# Side-chain replacements in an antibody Fv against GpW

The starting Fv covered a largely helical surface of the GpW protein from Alphaproteobacteria, where acidic side chains lay among leucines and isoleucines, and it reached across to a neighbouring loop and strand. All structures here were computer models of target and binder together, and all binding outcomes were predicted from them, not measured.

Target sequence: MASVTEMQQRLEALLEARDSGALTVRHGDKSVTYRSDSEMAAAIASLEDRISAAQGLRPSRIIYPRTSKGY

Starting Fv: VH: EVQLVESGPALVKPTQTLTLTCSFSGFSLSTSGGETSWIRQPPGKALEWLALIARRGSGPYITYSSSLKTRLTISKDTSKSQVVLTMTNMDPVDTATYYCARRVPRKSLSSPLKELWGRGTLVTVSS VL: QPVLTQPPSASGTPGQRVTISCSGSSSNTVIYLISWYQQVPGTAPKLLIYGNSRRASGVPDRFSGSKSATSASLAISGLQSEDEADYYCAATLLRRGRITVFGGGTKLTVL

Computed backbone of the complex, before any changes:
């Protein structure tokens, strides 16, 4: 099971790859290729939700629409 | 092999607009990803992050300090290998050394991150 | 709006282990990552630690970082005279569009 620390490191890695304009994330011999930036954004949002749940910071799994400031 | 050099005016009068340039040598911005940030430090005081420019998909990704975002604009000029920061309505409290910094893109995220800094440029704002 | 609080100073003698703390607010549900920077007076900052605990390229393993829910710590083991510098923690706030906030800095003196 991934610890909160491991998930946060994965989140940083995923954000760094996304912010380089890449769709492929490499970590050693492992790689993941996303079809689009939107797919990467969805993966990032899912990981953020898992981190919040693991820390007890998640008030609800139902997410209302937000303005464009979210990632 | 890669260097960042900040350039801009040493003296600015209150209300004027500051334009700072971060010039890259040893590689081309048009062929390399990565993110560039601007940070300032008033004399004898703490570091203050200002802005970041990177890339997401085919377009730029830009963020600003929450308190300064209405005064800041960051852009990239790939033909000149430069990143430009503009800050409007300068005030004496904006007197600081301004740094640019760049996180070098990694081929594998298992490799340690490298972050390069320019040596900084002092901007004095006085009447 | 989280504020990162660091002690204004710290000290140690050569060979000792010193720690520098960085405390933040947990008043919201914001996920953030901690970095640590070293600044020798008169020079630009240098990245030591990123992603809470990862060492940057070229940083010796006597520098280490850790983070709990609301605080972070930089540890320097085998303290050396060249470690005398200012140290800053920085938090990158992910839900606010990847913005960064610096702590006030800690002046480390090596006696």

Binder residues carry H: for the heavy chain or L: for the light chain, and target residues have no prefix. Numbering is sequential along each chain and follows no antibody scheme. Each step was made on the baseline, the best design up to that point, and compared with it.

Step 1. The replacement L:Y32S, in CDR-L1, left computed binding about the same, and the tyrosine stayed. Its ring had only grazed Gln8, and the serine found no lasting partner. Elsewhere, H:Arg55 came to rest against Ser20. The aromatic side chain appeared to contribute little in this setting.

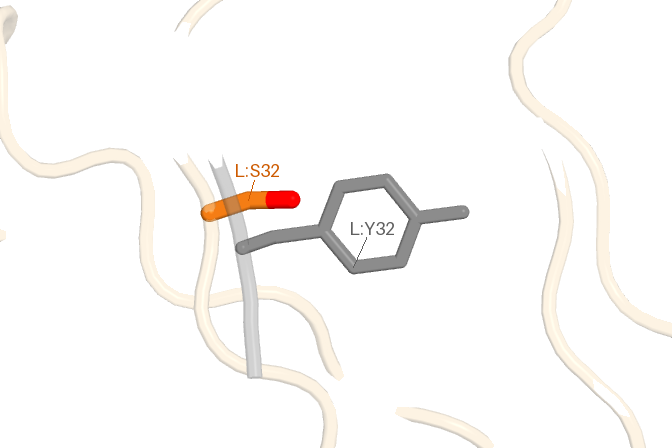
Close-up of L:Y32S, with the old side chain gray and the new one orange; target residues, blue in the close-ups, were too distant to be drawn here. In every panel, a dashed line is a polar contact in that particular model; some don't hold up in repeat predictions, and the text doesn't count them.

Step 2. With H:A54D in CDR-H2, the Fv was predicted to bind far worse, and the replacement was dropped. The alanine's methyl group had sat against Asp19. The variant could not be placed reliably on the target, so its contacts were unknown. A likely cause was that aspartate brought extra bulk and a negative charge right beside the target's own carboxylate.

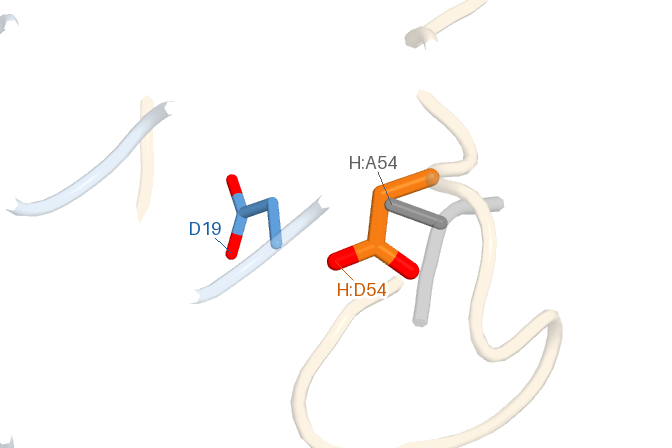
The replacement H:A54D, shown with Asp19 of the target.

Step 3. L:L33H, in CDR-L1, sent computed binding sharply down, so the leucine was retained. It had lain against Gln8 and Glu12, one helical turn apart, whereas the histidine variant gave no trustworthy model of the complex. Leucine can cover the carbon stems of such polar side chains, and a rigid, more polar imidazole probably fitted that surface poorly.

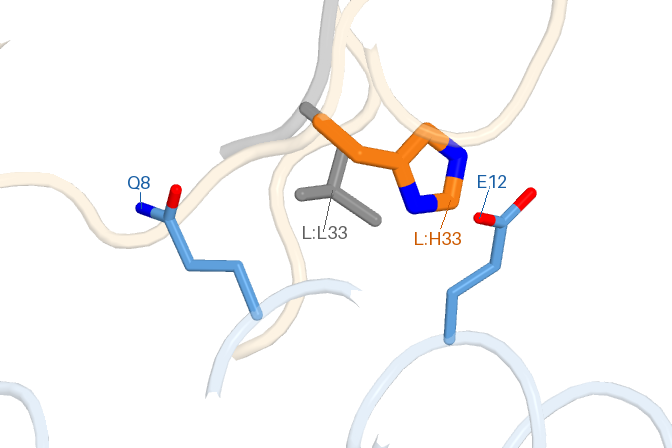
The replacement L:L33H, shown with Gln8 and Glu12 of the target.

Step 4. H:R56K in CDR-H2, H:L109P in CDR-H3 and L:I31L in CDR-L1 were made together; the variant was predicted to bind worse and was set aside. H:Arg56 had formed a salt bridge with Asp19 while lying against Arg18, despite their shared charge. H:Leu109 had touched Ala13 and Arg26, with a main-chain hydrogen bond to the latter, and L:Ile31 had met Ile51. No dependable pose emerged for the variant. Proline lacks an amide hydrogen and restricts the backbone, so it may have disturbed the pairing with Arg26. The shorter reach of lysine or the different branching of leucine could also have been responsible.

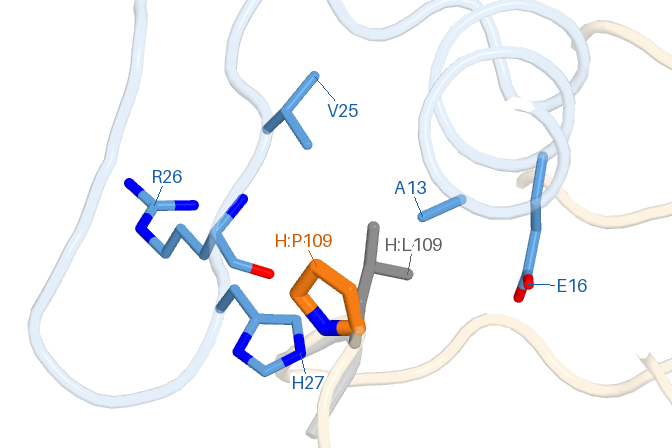
H:L109P, with the variant laid onto the earlier design's pose, among target residues Ala13, Glu16, Val25, Arg26 and His27.

Step 5. Computed binding hardly moved when H:K107T and H:S108Q in CDR-H3 were combined with L:S53W in CDR-L2, and none was kept. Threonine, like the lysine before it, only brushed Arg26. H:Gln108 preserved the serine's hydrogen bond to the Gly28 backbone and also lay along Arg26, His27 and Gly28. L:Trp53 leaned on Gln9, where serine had made a hydrogen bond. The added packing may have offset the lost polar bond, or each change may have mattered little.

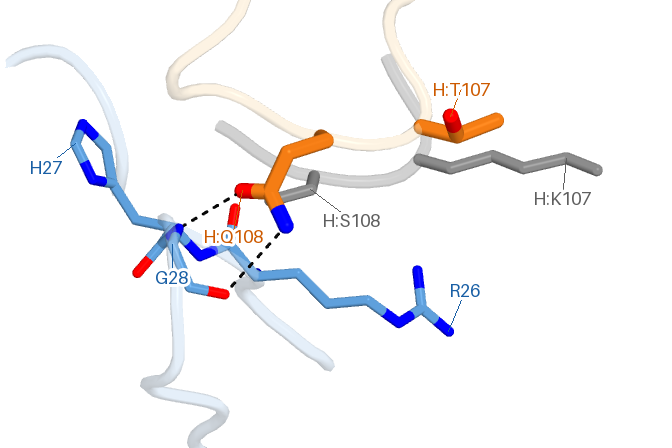
H:S108Q and H:K107T, shown with target residues Arg26, His27 and Gly28.

Step 6. The CDR-L3 variant L:G97I was predicted to bind about as well as the baseline, which stood. Neither glycine nor isoleucine held a stable contact with the target. Elsewhere, H:Arg55 exchanged its hydrogen bond to the Ser20 backbone for packing, L:Arg54 settled against Gln9, and L:Ile31 left Ile51. The new hydrophobic side chain apparently had nothing to bury itself against.

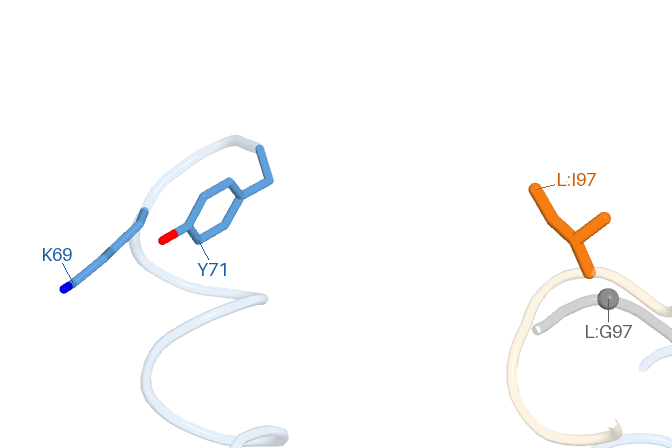
L:G97I, shown with Lys69 and Tyr71 of the target.

Step 7. L:R54V, in CDR-L2, made no appreciable difference to computed binding and was not adopted. Arginine had skimmed Gln9, and valine rested against it more fully. Although the target carried many acidic groups, this arginine had paired with none, which may explain why its charge was dispensable.

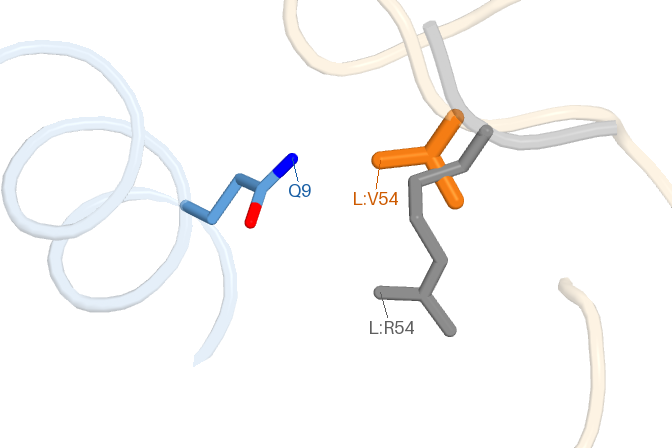
L:R54V, shown with Gln9 of the target.

Step 8. Computed binding went up with H:G57N in CDR-H2, and this variant became the baseline. Glycine had made only glancing contact with Gly21 and Asp37, whereas asparagine lay against Leu23 in a target loop. Next door, H:Ser58 gained packing and a hydrogen bond with Asp37, while H:Arg55 lost its bond to the Ser20 backbone. The benefit plausibly came from a side chain reaching Leu23 together with better seating of the adjacent serine.

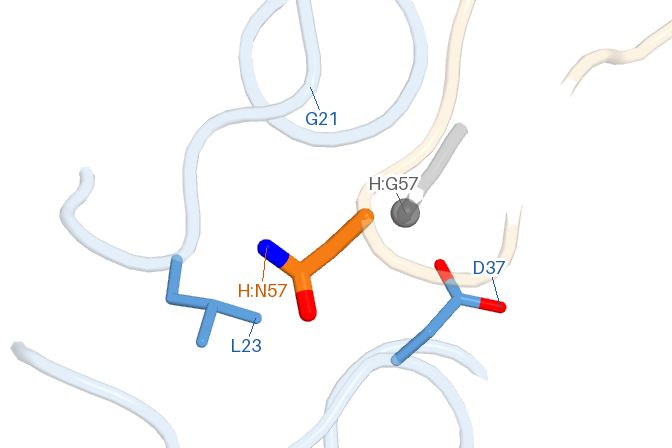
H:G57N, shown with target residues Gly21, Leu23 and Asp37.

Step 9. After H:S110T in CDR-H3, predicted binding was essentially level, and the serine remained. It had been at the fringe of His27 and Gly28, and threonine made firmer contact with His27. One more methyl group at this edge seemed too little to matter.

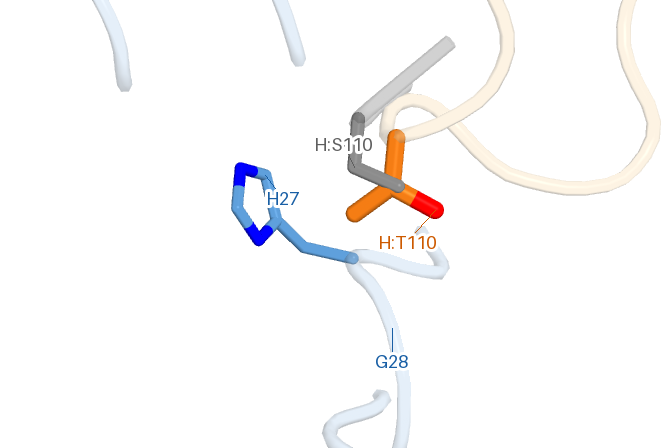
H:S110T, shown with His27 and Gly28 of the target.

Step 10. H:N57H, in CDR-H2, was predicted to bind neither better nor worse, so asparagine was carried forward. Histidine rested on Leu23 as asparagine had. The model also gained a salt bridge from H:Arg103 to Glu12, contact between L:Leu33 and Gln8, and a hydrogen bond from L:Ser53 to Gln9, with no net benefit. Either side chain appeared able to cover Leu23.

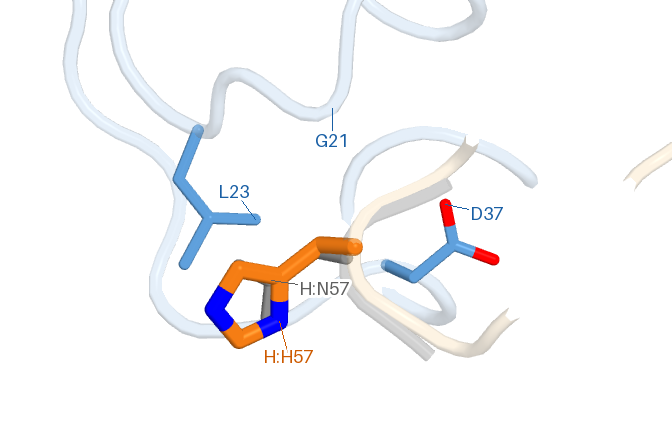
H:N57H, shown with target residues Gly21, Leu23 and Asp37.

Step 11. L:Y32S was tried again, now alongside H:Asn57; the variant was predicted to bind better and became the baseline. The tyrosine had held no persistent contact in this background, while serine formed a hydrogen bond with Glu48. H:Arg106 gained a salt bridge to Glu12 and L:Ala69 met Gln55, although H:Ser108 lost its bond to Gly28 and L:Ile31 parted from Glu48. A small hydroxyl side chain suits a nearby carboxylate, but the same serine had found no partner in step 1. Its value therefore seemed to depend on how the rest of the Fv sat.

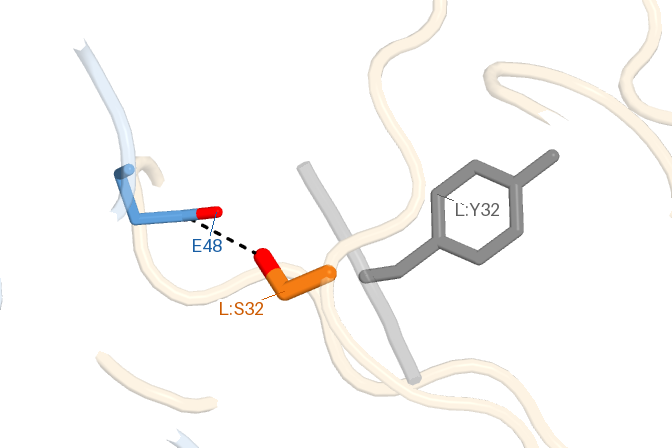
L:Y32S, shown with Glu48 of the target.

Step 12. With H:L109G in CDR-H3, computed binding went up, and the glycine was kept. In the baseline, leucine had lain against Ala13 and Glu16. Glycine instead paired its backbone with that of Arg26, recovering a hydrogen bond that leucine had made in the starting design. H:Arg106 added a backbone hydrogen bond to Glu16, and L:Arg95 lost a hydrogen bond to Ser52. The freedom of glycine may have let the loop make main-chain bonds worth more than the leucine's packing.

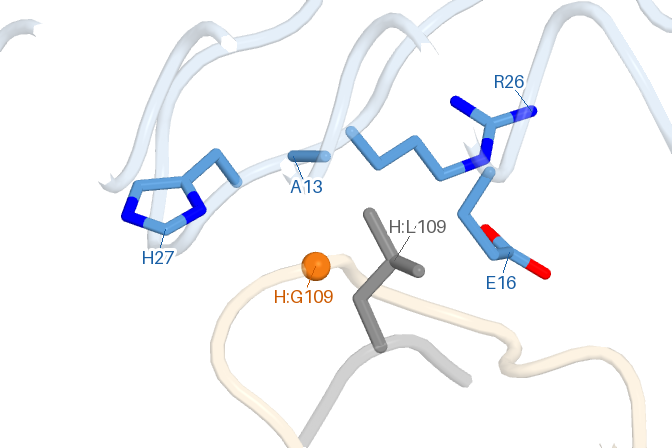
H:L109G, shown with target residues Ala13, Glu16, Arg26 and His27.

Step 13. A variant combining H:E35P in CDR-H1, L:S32N in CDR-L1 and L:L94V in CDR-L3 was predicted to bind better, and all three entered the baseline. H:Glu35 had held a negative charge near Asp19, whereas proline offered that residue an uncharged surface. L:Asn32 gave up the serine's bond to Glu48 for one to Gln8 and nestled against Leu11 and Ile51. L:Leu94 had touched Leu11, Leu15, Glu48 and Tyr71, of which the smaller valine retained only Glu48. The Fv also shifted on the target. Salt bridges formed from H:Arg103 to Glu12 and from L:Arg95 to Glu48, and L:Arg98 reached Leu15. Meanwhile H:Arg56 left Asp37, and H:Arg106 lost its Glu12 salt bridge and its backbone bond to Glu16. Relief of repulsion at Asp19 was a plausible contributor, but no replacement could be credited alone.

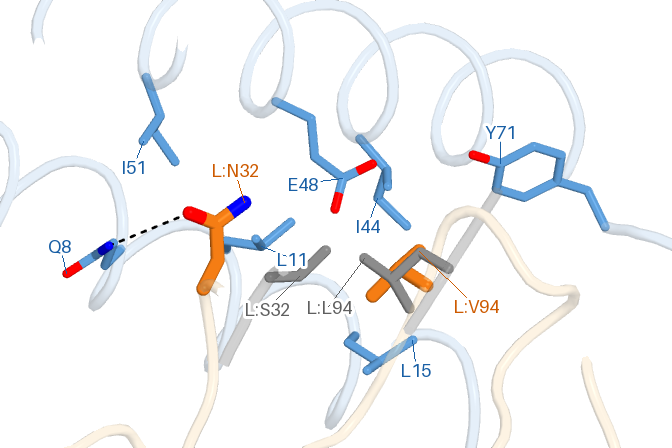
L:L94V and L:S32N, shown with target residues Gln8, Leu11, Leu15, Ile44, Glu48, Ile51 and Tyr71.

Step 14. Computed binding held steady with H:S58N in CDR-H2, and the baseline was unchanged. Serine had both touched Asp37 and hydrogen-bonded to it, while asparagine kept the contact without the bond. That hydrogen bond therefore seemed not to be essential.

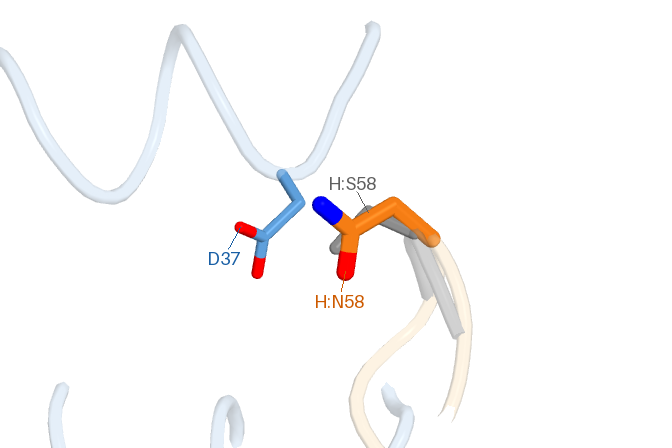
H:S58N, shown with Asp37 of the target.

Step 15. H:G33L, in CDR-H1, gave much the same predicted binding and was not retained. Glycine had just reached Ser20, and leucine made only faint contact with Asp19 and Ser20. In the light chain, L:Val94 gained packing and L:Arg95 a hydrogen bond with Tyr71, to no evident effect. The leucine probably stayed too exposed to help.

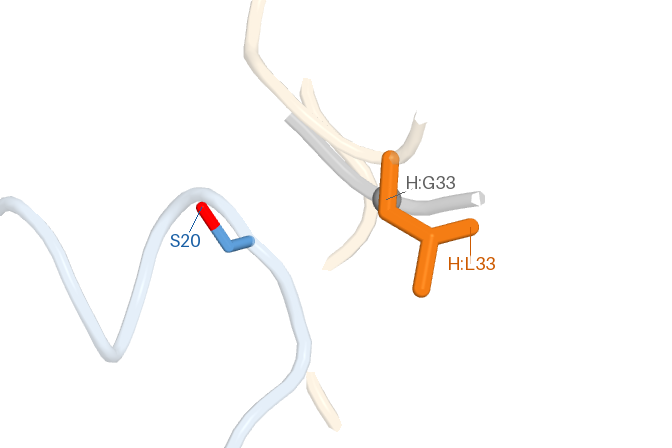
H:G33L, shown with Ser20 of the target.

The best design overall was the baseline from step 13, which carried H:E35P, H:G57N, H:L109G, L:Y32N (by way of serine) and L:L94V. It was predicted to bind far better than the starting Fv, and its interface was modelled with confidence.

Final Fv: VH: EVQLVESGPALVKPTQTLTLTCSFSGFSLSTSGGPTSWIRQPPGKALEWLALIARRNSGPYITYSSSLKTRLTISKDTSKSQVVLTMTNMDPVDTATYYCARRVPRKSGSSPLKELWGRGTLVTVSS VL: QPVLTQPPSASGTPGQRVTISCSGSSSNTVINLISWYQQVPGTAPKLLIYGNSRRASGVPDRFSGSKSATSASLAISGLQSEDEADYYCAATLVRRGRITVFGGGTKLTVL

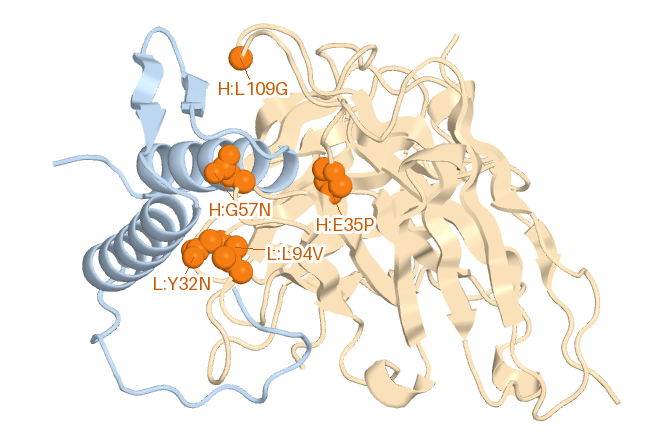
The whole final complex, with the target pale blue, the binder pale orange and the side chains that differ from the start as orange spheres.

Against this target, the predictions favored a binder that met the acidic surface with arginines. In the final model, H:Arg56 and L:Arg98 paired with Asp19, H:Arg103 with Glu12, H:Arg106 with Glu16, and L:Arg95 with Glu48 and Asp49, though none of these was replaced on its own. Asp19 was also flanked by the compact, uncharged H:Ala54 and H:Pro35.

Around these charges, the models favored leucine at L:33 against Leu11 and Glu12, and a small hydrogen-bonding residue at L:32, whose benefit depended on the background. They also favored asparagine or histidine at H:57 to reach Leu23, and glycine at H:109, although its bond to Arg26 was not among the final contacts. Serine and asparagine served about equally at H:58, beside Asp37.

The predictions argued against acidic side chains near Asp19, against histidine at L:33 and, less certainly, against proline at H:109. Extra bulk at the margins, as at H:33, H:110 and L:97, brought no computed gain.